The target is a WG repeat-containing protein from Campylobacter lari.

Target sequence: MKFCFFYNDIATVKLNGKWGLINKNGDFIISPIYDYISHLNENFITIQIGNKYGFSDKNGKIITEPKFDDTNGFYENLISVLINDKWGFIDTNGEFIIKPKFDYAGNFNEGLADIKLNEKWGFINNKGEIVINPIFDEVESFYNKAAIVQLNGKWGFVDTSGNIIK

Starting minibinder sequence: DLTDDDADIDIEVVSENFVIIRLKAKDPEIDVIDLIKLAAKVAKKELGDNFSYQIEAEDTTATVYGRKIN

The two are predicted to dock like this:
């Protein structure tokens, strides 16, 4: 379900040039100390100081303070993060489940995330294990048990086990 | 603490999907935190649950930016 009633009961607020979060009564959940705050989804919030990203839940519990250079969002209980020019994934406690090691990491969908390693694309599972070796020139996220891929300039499909589908 | 009578309130319906509510405190000694609380209550009353909203406030002003959900 994409909608959560509680999501509609919080608002971002900018006070004296700094962002915070308030409940429906106007009480601060997150004090206005950040350079920017935005919704990550209905349950999670990004918090920023300068160009660095951190995360909080909607109740103000800090997952991490701002330290990451980028994120692709929260999917399948993992948050993609860029730090030291490598992508990895943290859990909702701010602990790395998949340590930063990829040149790029997309979002998890249907249990797999696209990753780029040495100019080629492959896929990993939610433990960070390579399921589909990085051999593709381009990939898209899995949808309905298949992903669009390009191998040696030719487009095709791959299943969740890495078998090329005609 | 504050009520609608404590601020000048302007509601601009930009489109069916975007509404701006501007509050200006009548008394310049009003705490901006209390003005934020009034802005949140006005936004809830005027926009209800069909809008998400963001508030910007400083000094004696607060502005609600309401966007229709969906």

All structures and binding effects described here are computed, and would need experiments to confirm them.

## Step 1: p.Asp49Ser

Asp49, in a binder loop, only grazes target Asn8. With serine in its place, the design ranks about level with the parent sequence, the best design so far. Ser49 makes no lasting target contact, suggesting that the original one matters little. The edit is not kept.

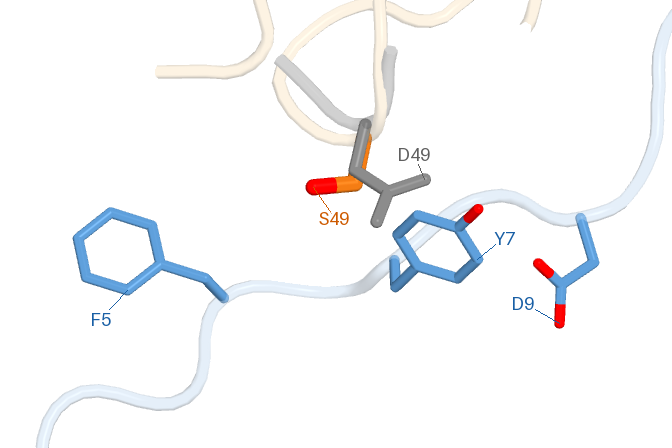
p.Asp49Ser near target Phe5, Tyr7 and Asp9, with the old side chain gray, the new one orange and target residues blue. In every panel, a dashed line is a polar contact in that particular model; the text follows the consensus of the predictions, so the two can differ.

## Step 2: p.Lys37Phe

Lys37, on the binder's first helix, lies against target Gly26 and forms a salt bridge with target Asp27. When phenylalanine replaces it, predicted affinity falls. The variant cannot be placed reliably on the target, plausibly because an aromatic ring cannot supply the charge pair.

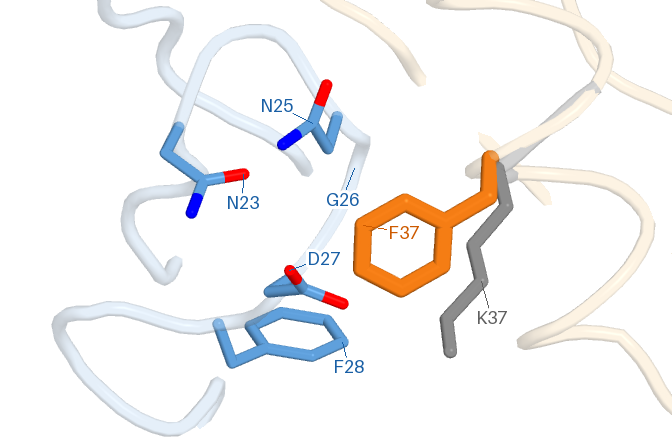
p.Lys37Phe overlaid on the parent's pose, near target Gly26, Asp27 and Phe28.

## Step 3: p.Val32Ser

On the same helix, Val32 rests against target Leu15. Serine here is predicted to be tolerated, though without a gain, so valine stays. The small polar side chain scarcely reaches Leu15, implying that this hydrophobic contact is dispensable.

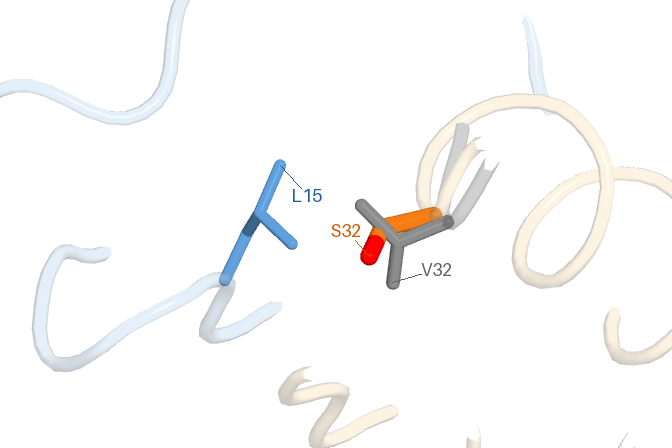
p.Val32Ser beside target Leu15.

## Step 4: p.Asp49Glu

This edit lengthens the binder's Asp49, which brushes target Asn8, while preserving its charge. Predicted affinity is essentially unchanged, and the parent sequence stands. Glu49 hydrogen-bonds to Asn8 through both backbone and side chain, but such bonds may only replace ones made with water.

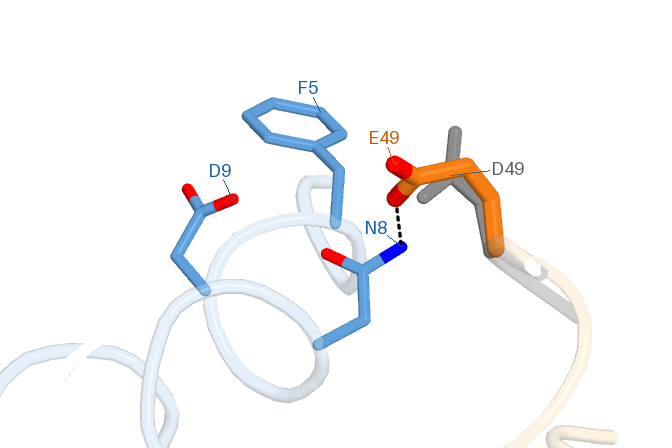
p.Asp49Glu with target Phe5, Asn8 and Asp9.

## Step 5: p.Ala40Ile

Ala40, on the binder helix, sits just within reach of target Ile22, Lys24, Asn25 and Gly26. The isoleucine variant scores below the parent sequence. No dependable binding geometry emerges; a bulky, branched side chain probably crowds a space that suits a methyl group.

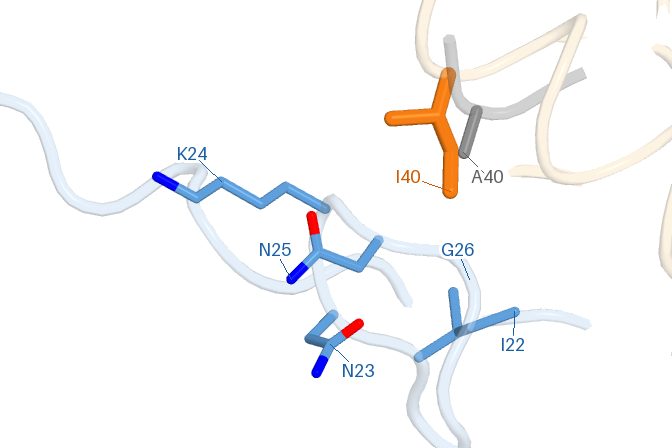
p.Ala40Ile facing target Ile22 through Gly26.

## Step 6: p.Ala57Val and p.Glu58Leu

Both edits fall in the binder's third strand, where Ala57 pairs backbone to backbone with target Lys14 and Glu58 lightly contacts target Asn16. The variant ranks worse, and its position on the target is uncertain. Added hydrophobic bulk may disturb the strand pairing, though either edit could be responsible.

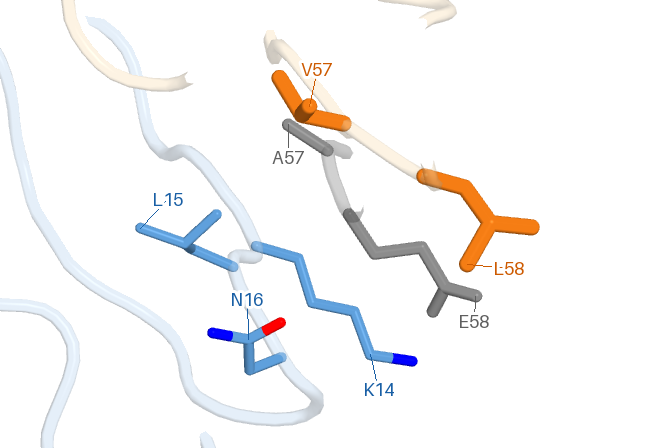
p.Ala57Val and p.Glu58Leu alongside target Lys14, Leu15 and Asn16.

## Step 7: p.Ile55Leu and p.Asn70Ser

In the third strand, Ile55 makes backbone hydrogen bonds with target Thr12 and Lys14 and leans on target Val13. Asn70, the binder's last residue, has no stable target partner. The double edit ranks about the same and is not carried forward.

Leu55 preserves those contacts and adds target Ile22, while Ser70 remains free. Binder Gln54 gains target Cys4, but binder Ile36 loses target Val13, so the changes may cancel.

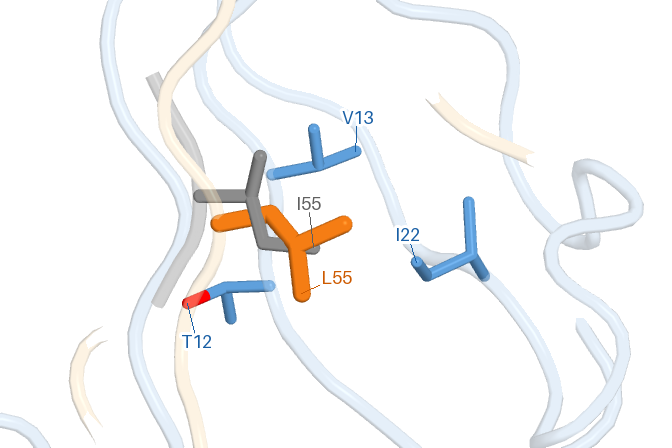
p.Ile55Leu with target Thr12, Val13 and Ile22.

## Step 8: p.Ile55Leu and p.Glu56Arg

The same edit at Ile55, opposite target Thr12 to Lys14, now accompanies one at Glu56, which lies along target Lys14. Predicted affinity decreases, and the complex is not modelled with confidence. Since Leu55 is tolerated in step 7, suspicion falls on Arg56, whose positive charge could repel that lysine.

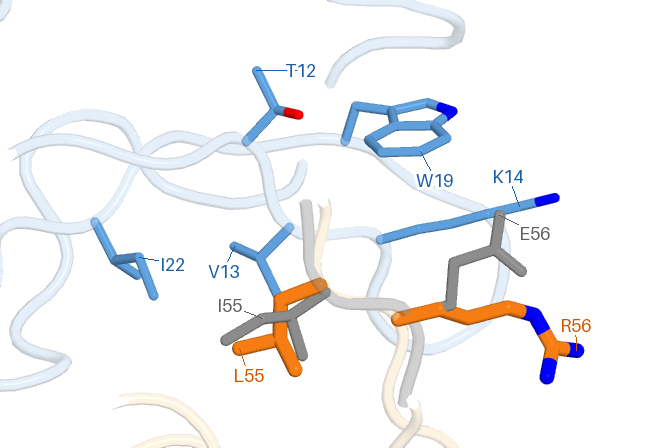
p.Ile55Leu and p.Glu56Arg overlaid on the parent's pose, near target Val13, Lys14 and Trp19.

## Step 9: p.Asp49Ala

Alanine removes the carboxylate from binder Asp49, a marginal neighbour of target Asn8. The variant scores on a par with the parent sequence, which is retained. Ala49 has no persistent target contact, and the similar results with serine and glutamate suggest a permissive position.

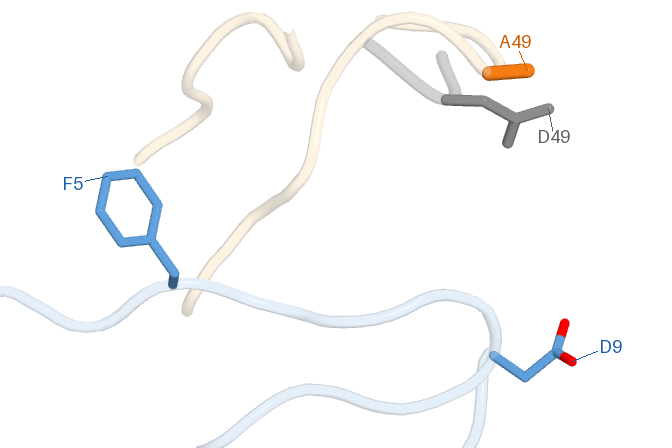
p.Asp49Ala near target Phe5 and Asp9.

## Step 10: p.Lys37Asn and p.Asp49Leu

These edits replace binder Lys37, salt-bridged to target Asp27, and binder Asp49, which skims target Asn8. Together they are predicted to be damaging, and no reliable bound arrangement is found. Given steps 2 and 9, losing the salt bridge is the likelier cause, although Leu49 is not tested alone.

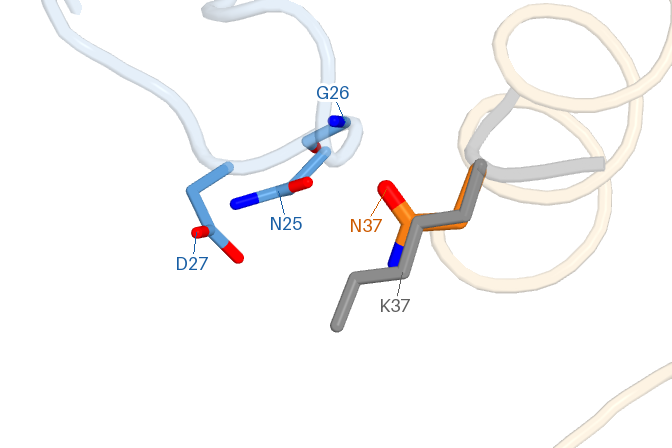
p.Lys37Asn with target Asn25, Gly26 and Asp27.

## Step 11: p.Lys44Gln

Lys44, on the binder helix, holds its positive charge close to that of target Lys24. With glutamine here, predicted affinity rises, and the variant becomes the parent sequence. Gln44 settles against Lys24, probably because a neutral amide removes the repulsion while remaining long and polar.

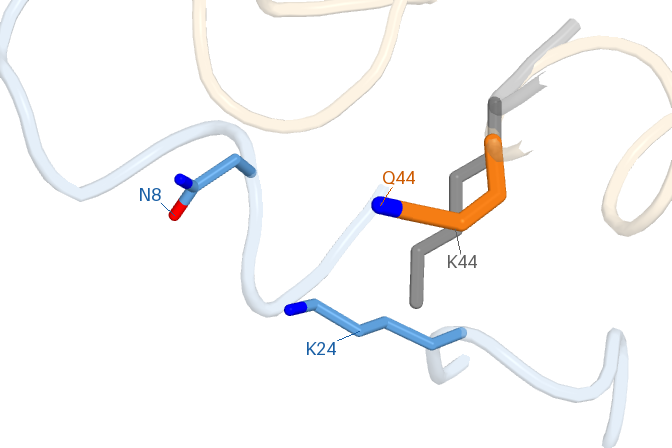
p.Lys44Gln near target Asn8 and Lys24.

## Step 12: p.Ile33Phe and p.Ser52Asn

Ile33, on the binder helix, contacts target Phe28, while Ser52, in the third strand, has no consistent target contact. The variant ranks better, and both edits join the parent sequence.

Phe33 spans target Leu15 and Phe28, and Asn52 meets target Phe5. Binder Phe18 and Tyr65 now reach target Phe3, and binder Ile36 reaches target Phe28, although binder Asp49 loses a salt bridge with target Lys24. Broader hydrophobic burial is a likely explanation, but neither edit can be credited alone.

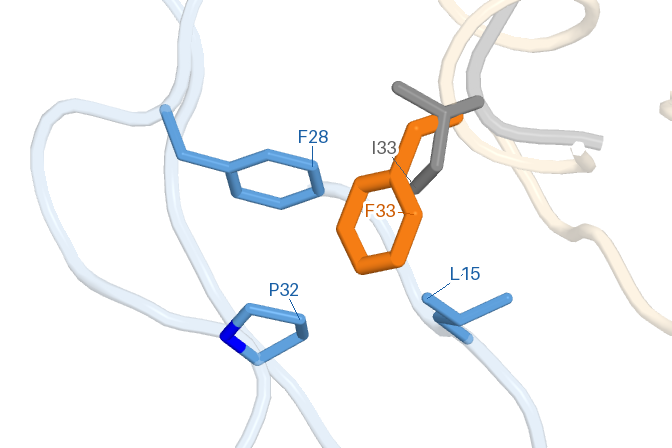
p.Ile33Phe with target Leu15, Phe28 and Pro32.

## Step 13: p.Phe33Ile and p.Gln54Thr

Binder Phe33 covers target Leu15 and Phe28. Gln54, in the third strand, touches target Phe3, Phe5 and Trp19 and hydrogen-bonds to the target's Thr12 and Cys4 backbone. With both replaced, the design scores below the parent sequence.

Ile33 hardly reaches either partner, and Thr54 retains only target Thr12 and Trp19. The contacts that binder Phe18, Ile36 and Tyr65 gain in step 12 also disappear. Both smaller side chains may leave hydrophobic surface uncovered.

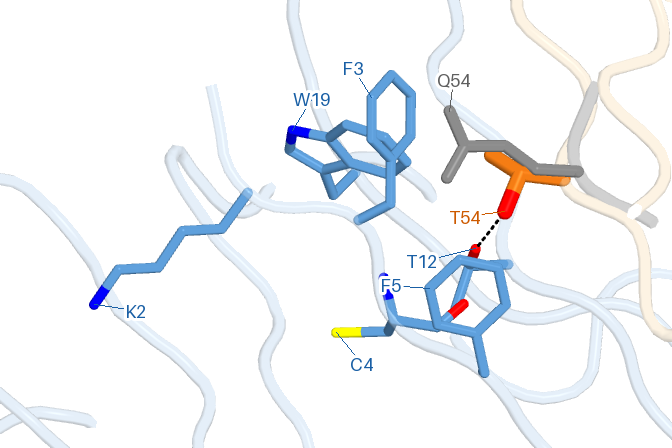
p.Gln54Thr among target Phe3, Cys4, Phe5, Thr12 and Trp19.

## Step 14: p.Phe33Ile and p.Glu56Arg

Binder Phe33, against target Leu15 and Phe28, again reverts to isoleucine, while binder Glu56, against target Lys14, becomes arginine. Predicted affinity falls sharply, leaving no trustworthy model of the complex. Reduced hydrophobic contact and charge repulsion may compound each other, consistent with steps 8 and 13.

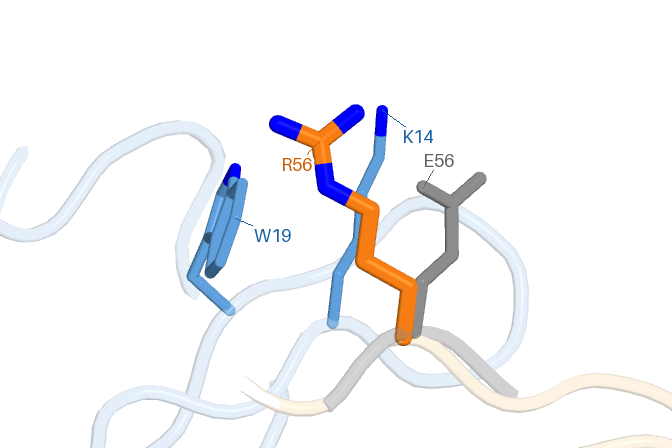
p.Glu56Arg beside target Lys14 and Trp19.

## Step 15: p.Glu56Gln

Here binder Glu56, next to target Lys14, loses its charge but keeps its shape. Predicted affinity holds about steady, and the edit is not adopted. Gln56 still contacts that lysine and adds target Met1 and Trp19. A negative charge therefore seems unnecessary, though the new contacts may compensate for its loss.

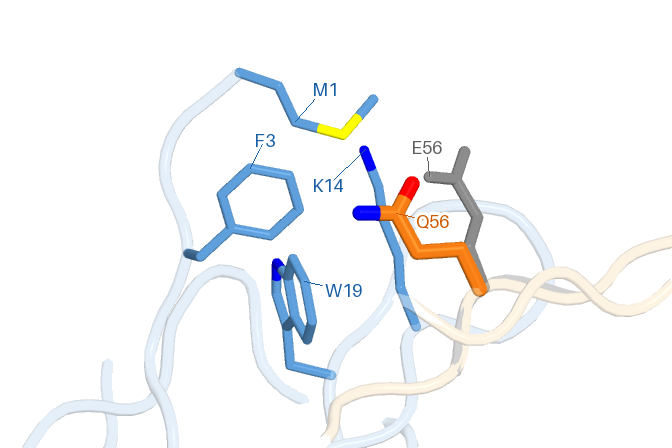
p.Glu56Gln with target Met1, Phe3, Lys14 and Trp19.

## Step 16: p.Arg67Lys

Arg67, in the binder's fourth strand, rests on target Phe5. Lysine is predicted to be advantageous and enters the parent sequence.

Lys67 touches the same ring. Binder Gln54 trades its hydrogen bond with target Thr12 for one with the backbone of target Lys2, and binder Gln44 loses its packing against target Lys24. These shifts do not clearly explain the gain.

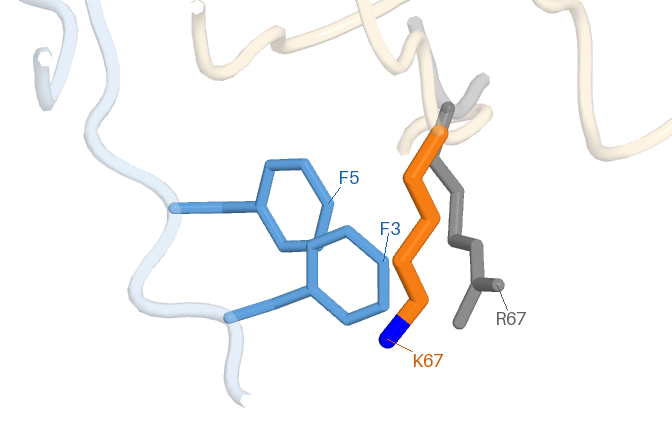
p.Arg67Lys near target Phe3 and Phe5.

## Step 17: p.Phe33Tyr and p.Gln44Met

On the binder helix, Phe33 lies across target Leu15 and Phe28, while Gln44 contacts target Asp9 and hydrogen-bonds to the backbone of target Lys24. The double edit ranks worse and is dropped.

Tyr33 keeps both partners and adds target Pro32; Met44 touches target Lys24 without the hydrogen bond. Binder Gln54 regains its bond to target Thr12, but binder Asp49 approaches the like charge of target Asp9. Binder Asn52, Ile55 and Ile69 lose target Phe6, Val13 and Tyr7, respectively. These scattered costs may outweigh the gains, and cannot be assigned to one edit.

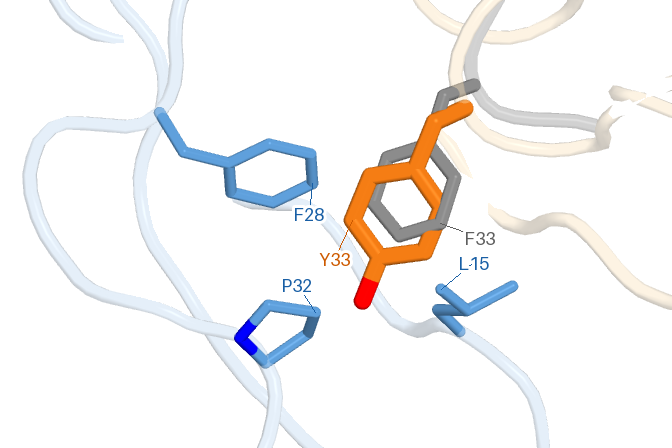
p.Phe33Tyr with target Leu15, Phe28 and Pro32.

## What the target wants

The best design overall comes from step 16 and ranks far better than the start. It carries p.Ile33Phe, p.Lys44Gln, p.Ser52Asn and p.Arg67Lys.

Final sequence: DLTDDDADIDIEVVSENFVIIRLKAKDPEIDVFDLIKLAAKVAQKELGDNFNYQIEAEDTTATVYGKKIN

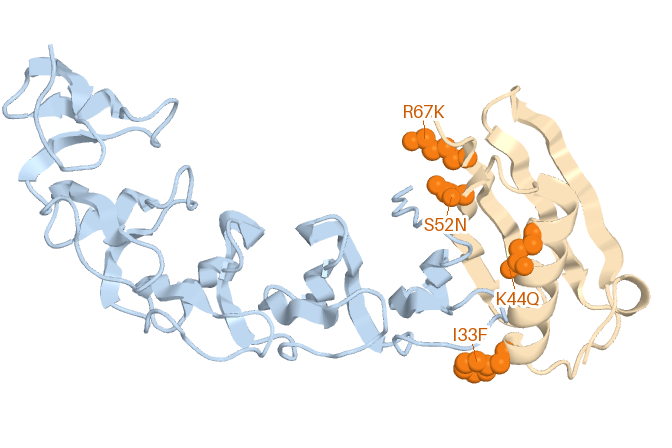
The final complex, with the target pale blue, the binder pale orange and side chains that differ from the start as orange spheres.

The predictions favor a binder whose third strand pairs, through the backbone at positions 55 and 57, with target Thr12, Lys14 and Asn16. Position 55 suits an aliphatic side chain, isoleucine or apparently leucine. In the best design, a long polar Gln54 reaches target Phe3, Phe5 and Trp19, while binder Phe18, Asn52, Tyr65 and Lys67 help cover this aromatic patch. Lysine is preferred to arginine at 67.

On the binder helix, the favored arrangement has hydrophobic Phe33 and Ile36 over target Leu15 and Phe28, a positive Lys37 opposite target Asp27, a small residue at 40, and a neutral amide at 44 beside target Lys24. Binder positions 32 and 49 appear forgiving.

The predictions argue against positive charge facing target Lys14 or Lys24, loss of the binder's Lys37 salt bridge, and bulk at position 40. On evidence from paired edits only, they also disfavor shrinking binder positions 33 and 54, placing valine and leucine at 57 and 58, and combining Tyr33 with Met44.